# Fitting a nanobody to the surface of YgiN

A proline, the first of two in a row, marks a loop on the bacterial quinol monooxygenase YgiN. Its ring offers a binder a nonpolar surface, and its backbone oxygen can accept a hydrogen bond. From there, the site runs across strands to a helical patch bearing leucines and a tyrosine.

The target sequence: MTQLALIIRHQTRPGQRDQVRKVWETHLAPAVDGNPGHLAYFYCFDDTDPDAISAFQVYDSAESSQQFLQTAAYAAYLRDVEPLLTGPPQVTPLTPVWSKRPTASGDRVDVV

The starting nanobody: QLQLVESGGGLVQPGGSLRLSCEASGFTFNPSQVYWYRQAPGKQRELVAFIYTEFLTYYADSVKGRFTISRDNAKNTVYLQMNSLRPEDTAIYYCVTPVRVGGKFYHYWGKGTPVTVSS

Co-folded model of the target and the binder:
């Protein structure tokens, strides 16, 4: 299975970044913590744009990313966050080719 | 002059079908990610479906199994096939793509195509 990484960037409405973080923490943080298909997740404030958020995440497969998007938690997040954002995120898919810290199973980028 | 143009909306009876199109023009590359939203009068805008490339798709629970998103890169067009339409699907449907310019990103929204599901 080929791992899938995503850089996801959100633009919040002016002054709403903290509220977007709270909506994310309410709905998605527990779902990410409980999702074995998520190998890594970094939810980051942009240091140069006070209304931007970047999340770097790694799934164990593209199928796992698909399954996560279909969860009730993701649907609830989208419903509550929509009025706080300027529109949908920009998504950049990436293939991990090396990682510093493999987890106990399955997170390691395989070198051929 | 980046543009997204929706078409294919109209009046349809419950149980009917429509195919919406979102045609992109003025882009250096075909938009890799296209989102369909809908908004009924007096309601919050709602994400319906999105496609990233040809294989990463999402459907809202309210449309799952009835709607299908697809793309034709030769025509620079994304489609939303809407089957088994219900009165609650009545809305203006918009397509949108994020575009990054100078370290910030912006959204290019279409003007919308109205869909009415009623007897």
């Amino acid at each position: 299975m080929t791992q899938l990484a995503l850089i996801i960037r959100h633009q919040t409405r002016p002054g709403q970044r903290d509220q977007v973080r709270k909506v994310w923490e309410t709905h998605l943080a527990p779902a990410v913590d409980g999702n074995p298909g998520h190998l890594a997740y970094f939810y980051c404030f942009d240091d140069t744009d006070p209304d931007a958020i970047s999340a770097f995440q790694v799934y164990d497969s593209a199928e796992s990313s698909q399954q996560f998007l279909q969860t009730a938690a993701y649907a609830a997040y989208l419903r509550d966050v929509e009025p706080l954002l300027t529109g949908p995120p920009q998504v950049t898919p990436l293939t991990p080719v090396w990682s510093k810290r493999p987890t106990a199973s399955g997170d390691r980028v395989d070198v051929v | 002059q980046l543009q997204l143009v929706e078409s294919g909306g109209g009046l349809v009876q419950p149980g009917g079908s429509l195919r919406l199109s979102c045609e992109a023009s003025g882009f250096t590359f075909n938009p890799s990610q296209v989102y369909w939203y809908r908004q009924a009068p007096g309601k919050q805008r709602e994400l319906v479906a999105f496609i990233y490339t040809e294989f990463l798709t999402y459907y809202a629970d309210s449309v799952k199994g009835r709607f299908t998103i697809s793309r034709d890169n030769a025509k620079n067009t994304v489609y939303l096939q809407m089957n088994s339409l219900r009165p609650e699907d009545t809305a203006i449907y918009y397509c949108v793509t994020p575009v990054r310019v100078g370290g910030k990103f912006y959204h290019y929204w279409g003007k919308g195509t109205p869909v009415t599901v009623s007897s």

All structures and binding outcomes here are computed, and none has been tested by experiment. Residues are numbered sequentially along each chain, without an antibody scheme. Each mutant is built from and compared with the current lead, the best design so far, and its swaps carry forward only if it ranks better.

## CDR3, CDR2 and the surfaces they face

The first mutant combines Phe105 to Trp with His107 to Tyr, and ranks far worse. Originally, Phe105 lies against target Arg9, His10, Gln11 and Gln90, while His107 hydrogen-bonds to the backbone of the loop proline, target Pro88. Larger rings may crowd this area, but the mutant cannot be placed reliably enough to tell.

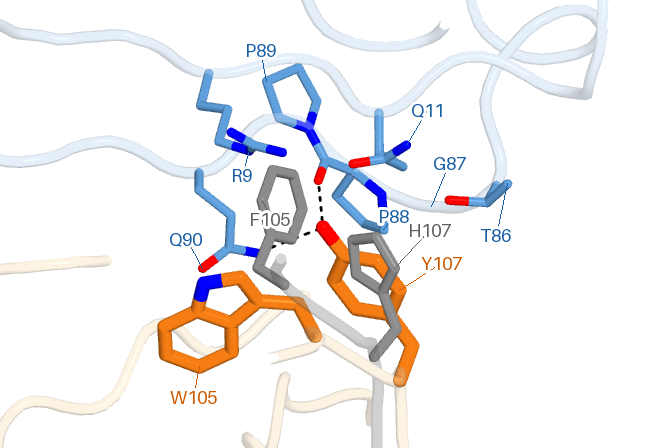
Phe105 to Trp and His107 to Tyr near target Arg9, Pro88 and Gln90, with old side chains gray, new ones orange and target residues blue. Here and below, any dashes link polar atoms that lie close in one sampled model; the discussion ignores those that don't recur across predictions.

With Phe55 to Val, Leu56 to Asn and His107 to Asn, predicted binding is improved. Val55 rests on target Ala62, and Asn56 hydrogen-bonds to target Ser65 and Gln66, polar residues that leucine only grazed. Asn107 keeps the bond to target Pro88 but covers less of the loop. All three swaps carry forward, despite a lost salt bridge between binder Arg45 and target Glu82.

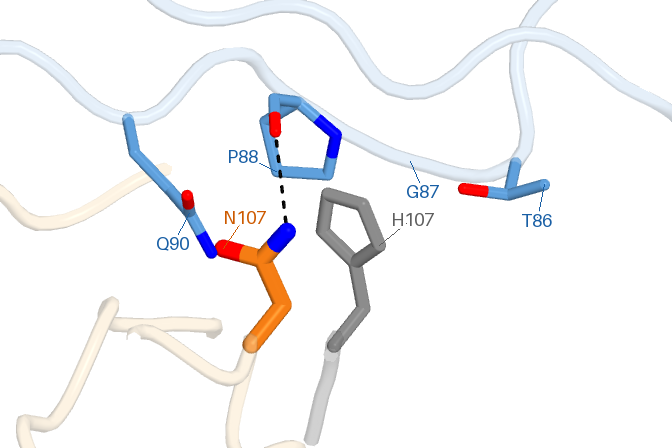
His107 to Asn beside target Thr86, Gly87 and Pro88.

Tyr52 to Ile with Asn56 to Ile leaves predicted binding about unchanged. Position 52 trades target Leu6 and Leu69 for Pro93, while position 56 gives up its hydrogen bonds to touch target Leu4 and Leu6. The salt bridge returns, so gains and losses may cancel.

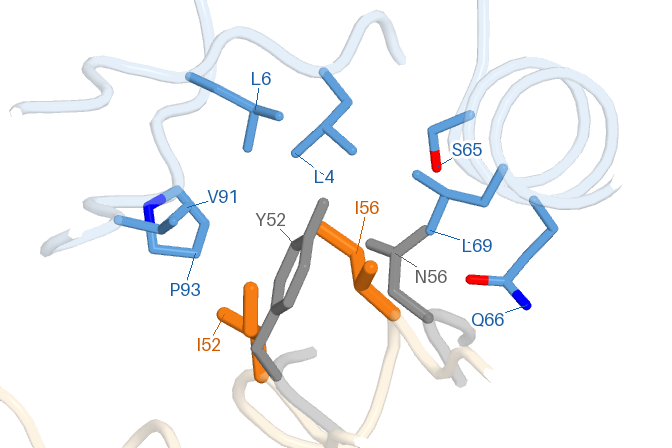
Tyr52 to Ile and Asn56 to Ile among target Leu4, Leu6, Gln66 and Val91.

Reverting Asn107 to His also ranks about the same. Histidine adds contact with target Gly87, but either residue can supply the hydrogen bond to the target's Pro88 backbone.

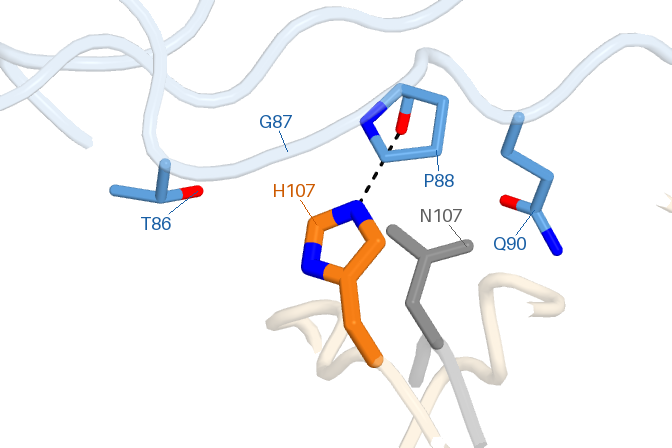
Asn107 to His next to target Gly87 and Pro88.

A mutant carrying Tyr52 to Met, Asn56 to Gln and Tyr58 to Val is expected to be a much weaker binder. In the current lead, Tyr52 covers target Leu6, Leu69 and Val91, and Tyr58 covers target Tyr74 and Leu78. Removing both rings may sacrifice too much nonpolar contact, though there is no dependable structure to check.

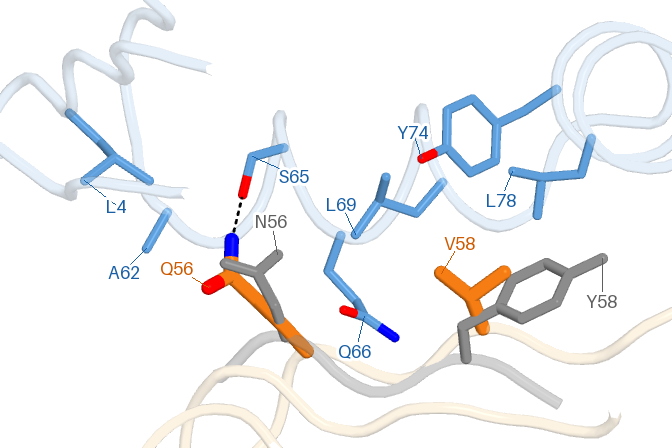
Asn56 to Gln and Tyr58 to Val with target Gln66, Tyr74 and Leu78.

Phe105 to Ser makes little difference to predicted affinity. Phenylalanine leans on target Gln90 and forms a backbone hydrogen bond with it, whereas serine only skims the surface. Binder Asn107 also loses its bond to target Pro88. The ring at 105 therefore appears dispensable.

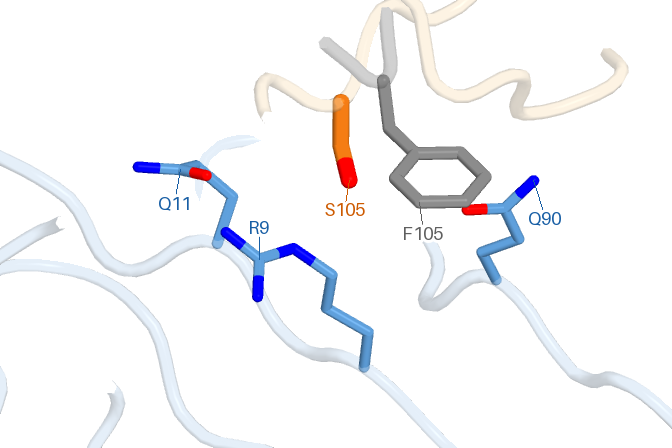
Phe105 to Ser near target Arg9, Gln11 and Gln90, with the old binder laid onto the new pose.

## CDR1 along the proline loop and its strand

Pairing Tyr35 to Ile with Asn56 to Thr lowers predicted affinity. Tyr35 spans target Pro88 and Pro89 and hydrogen-bonds to the latter's backbone, while isoleucine, shorter and without a hydroxyl, keeps only Pro88. Thr56 loses the bonds to target Ser65 and Gln66, so either swap could be responsible.

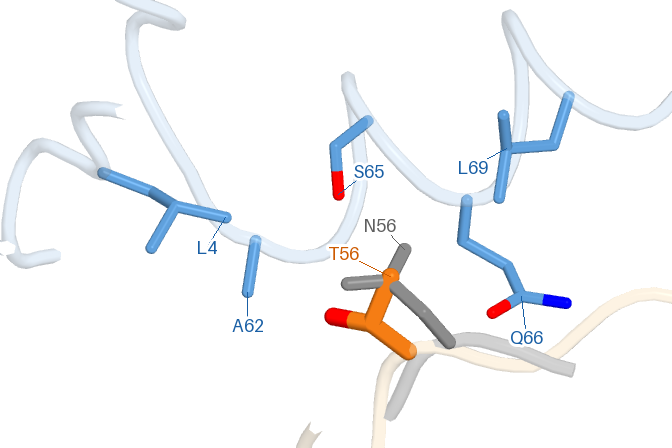
Asn56 to Thr facing target Ser65, Gln66 and Leu69.

Gln33 to Ile ranks better and joins the current lead. Both side chains sit against target Val91, but only glutamine hydrogen-bonds to its backbone. A branched hydrocarbon may suit the valine well enough to outweigh that bond. CDR2 adjusts too: binder Tyr52 takes over the bond to target Ser65 from Asn56, which now bonds to the target's Ala62 backbone.

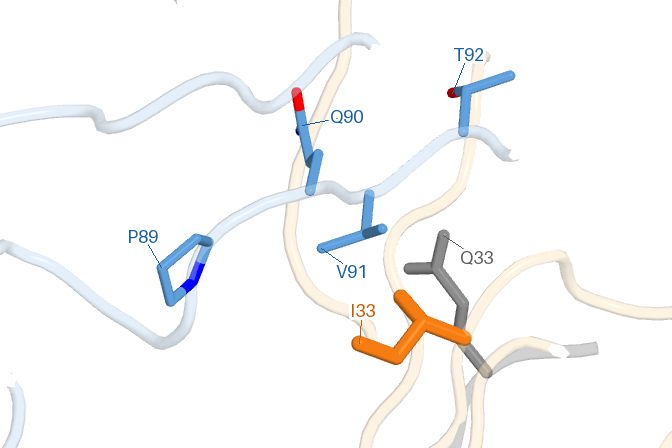
Gln33 to Ile alongside target Gln90 and Val91.

## The helical patch and neighboring strands

After Tyr58 to Asp, predicted binding is sharply reduced. Tyrosine lies against target Tyr74 and Leu78, and a short, charged side chain is probably a poor partner for those hydrophobic neighbors. The mutant's own contacts are uncertain.

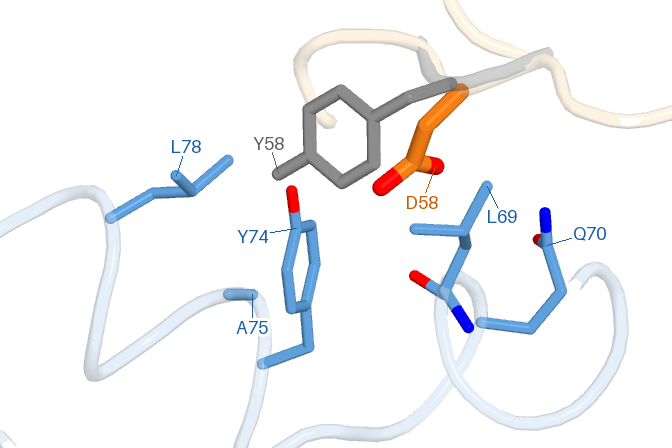
Tyr58 to Asp near target Tyr74 and Leu78, with the mutant laid onto the earlier design's pose.

Asn56 to Ile plus Phe105 to Trp ranks worse. Ile56 touches target Ala62 but cannot reproduce asparagine's hydrogen bonds to that residue and Gln66. Trp105 keeps target Gln90 and adds Arg9. The lost bonds may matter, although Ile56 was tolerated in another combination, so tryptophan is also a suspect.

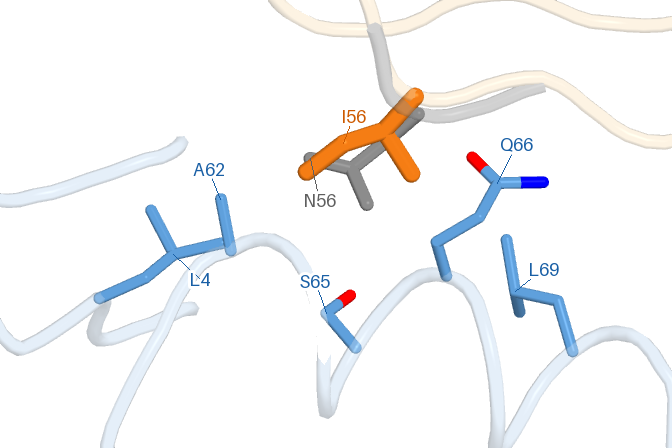
Asn56 to Ile beside target Ala62, Ser65 and Gln66.

Predicted affinity is far lower with Phe50 to Val. The phenylalanine ring bridges target Leu69 and Tyr74, and valine is probably too short to do the same. No trustworthy arrangement of the complex emerges for this mutant.

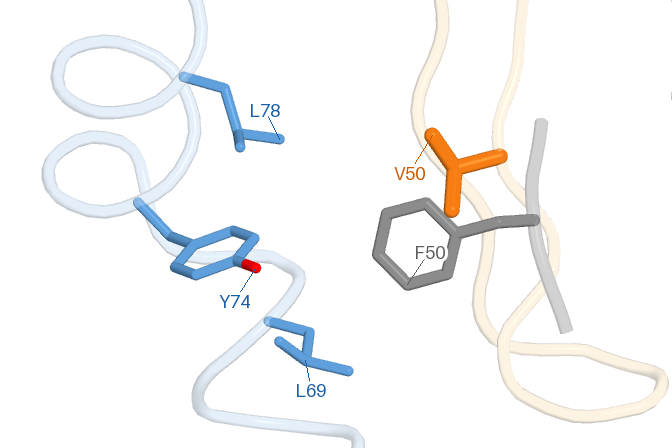
Phe50 to Val opposite target Leu69, Tyr74 and Leu78.

Ser32 to Val together with Tyr58 to Phe is expected to give a weaker binder. Val32 touches target Pro93 but forfeits serine's hydrogen bond to the target's Val91 backbone. Phe58 still meets target Tyr74 and Leu78. That points tentatively to position 32, without clearing the missing hydroxyl at 58.

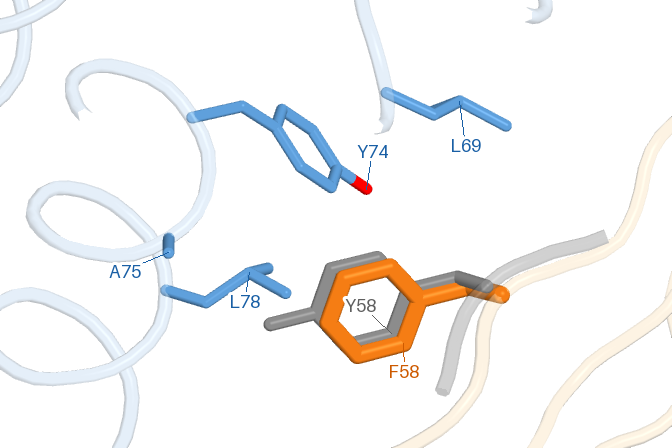
Tyr58 to Phe with target Tyr74 and Leu78.

The combination of Val55 to Leu, Asn56 to Asp and Tyr58 to Arg ranks far worse. Aspartate cannot donate hydrogen bonds as Asn56 does, and arginine puts a charge where a ring met target Tyr74 and Leu78. Both explanations rest on the current lead's contacts, since the mutant's placement is unreliable.

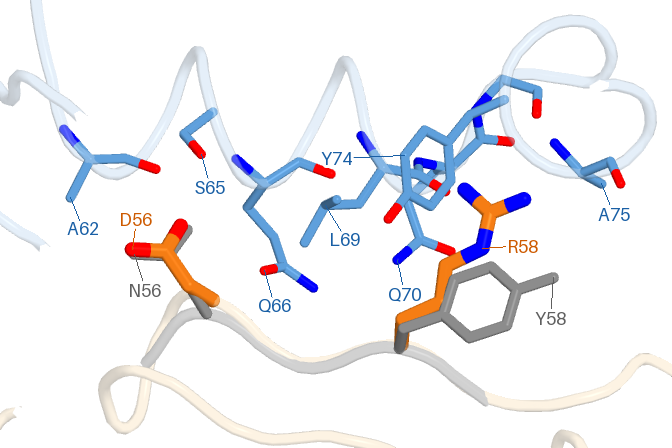
Asn56 to Asp and Tyr58 to Arg near target Gln66 and Tyr74, with the mutant laid onto the earlier design's pose.

## Across the strands to the proline loop

With Ile33 to Val, Tyr52 to Trp and Phe105 to Leu, predicted binding is essentially unchanged. Val33 stays on target Val91, and Leu105 touches target Gln11 as well as Gln90. Trp52 additionally reaches target Ile8 but loses the bond to Ser65. The nonpolar contacts largely survive, which may explain the tie.

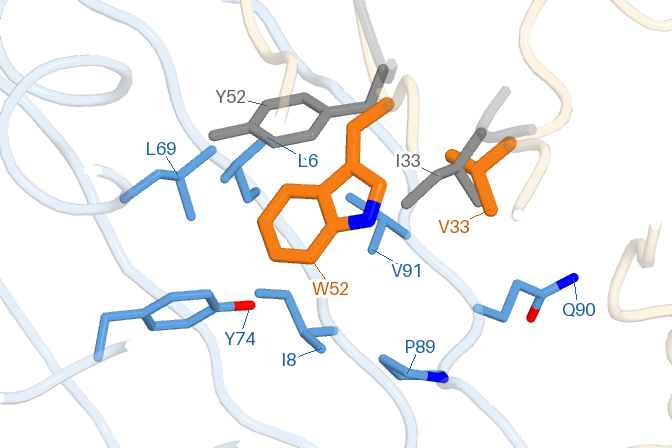
Ile33 to Val and Tyr52 to Trp among target Leu6, Ile8, Leu69 and Val91.

Phe105 to Thr with Asn107 to His raises predicted affinity, and both swaps are kept. Thr105 leaves target Gln90 and only brushes Arg9 and Gln11, while binder Arg100 settles against target Arg9 despite their like charges. His107 adds target Gly87 and retains the Pro88 bond. Histidine alone was neutral earlier, as was a small residue at 105, so the contacts do not fully explain this gain.

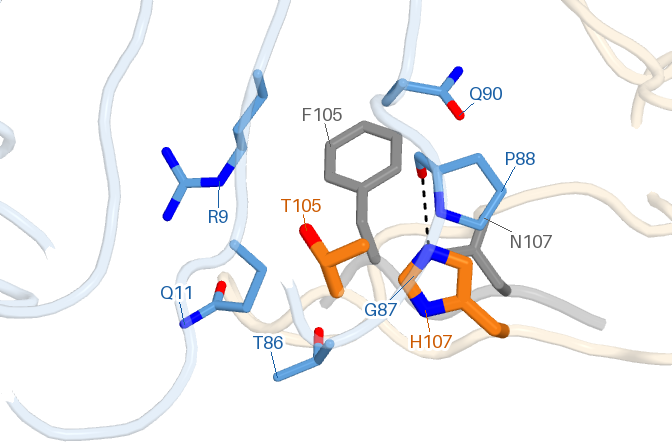
Phe105 to Thr and Asn107 to His near target Arg9, Gln11, Gly87 and Pro88.

A mutant with Tyr52 to Leu, Pro98 to Ser and Val99 to Ser ranks better and becomes the current lead. Leu52 keeps target Leu6 and Val91 while releasing Leu69 and Ser65. Ser98 exchanges proline's contact with target Pro89 for a hydrogen bond to the Pro88 backbone, and binder His107 gains a bond to target Thr86. Position 99 hardly meets the target before or after. The added bonds to the loop plausibly help, but no swap is tested separately.

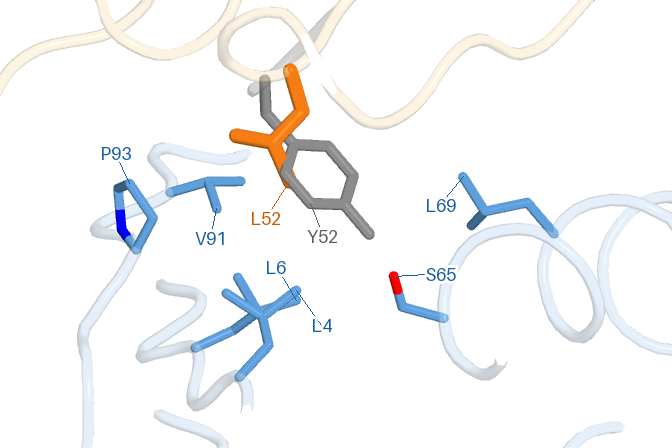
Tyr52 to Leu amid target Leu6, Leu69 and Val91.

## What YgiN wants from a binder

That last mutant is the best design overall, with predicted binding greatly improved over the start.

Its sequence: QLQLVESGGGLVQPGGSLRLSCEASGFTFNPSIVYWYRQAPGKQRELVAFILTEVNTYYADSVKGRFTISRDNAKNTVYLQMNSLRPEDTAIYYCVTSSRVGGKTYHYWGKGTPVTVSS

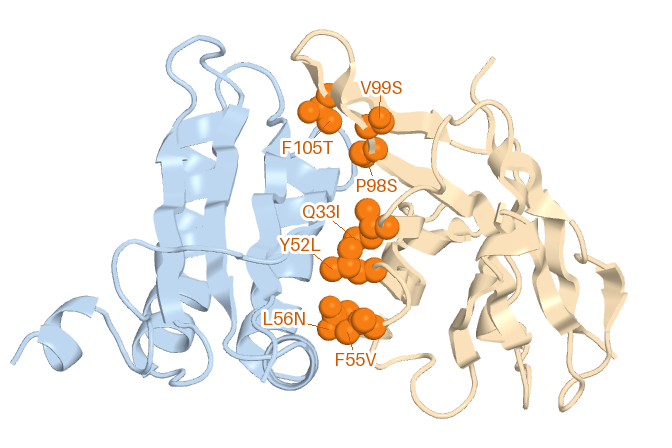
The final complex, with the target pale blue, the binder pale orange and side chains that differ from the start as orange spheres.

The predictions most clearly favor aromatic rings at binder positions 50 and 58, covering target Leu69, Tyr74 and Leu78. Around target Val91 and Leu6 they favor nonpolar contact, from isoleucine at 33 and a hydrophobic residue at 52, where size seems flexible.

Along the target's loop from Thr86 to Pro89, the favored design combines close packing with hydrogen bonds from binder Tyr35, Ser98 and His107. It also keeps neutral polar residues at 32 and 56, bonding to the target's Val91 backbone and its Ser65 and Gln66, respectively. Binder position 105 can be small.

Above all, the predictions argue against shrinking binder Phe50 or replacing the ring at 58 with something small or charged. Tryptophan at 105 also deserves caution, since both mutants carrying it rank worse, though neither isolates it.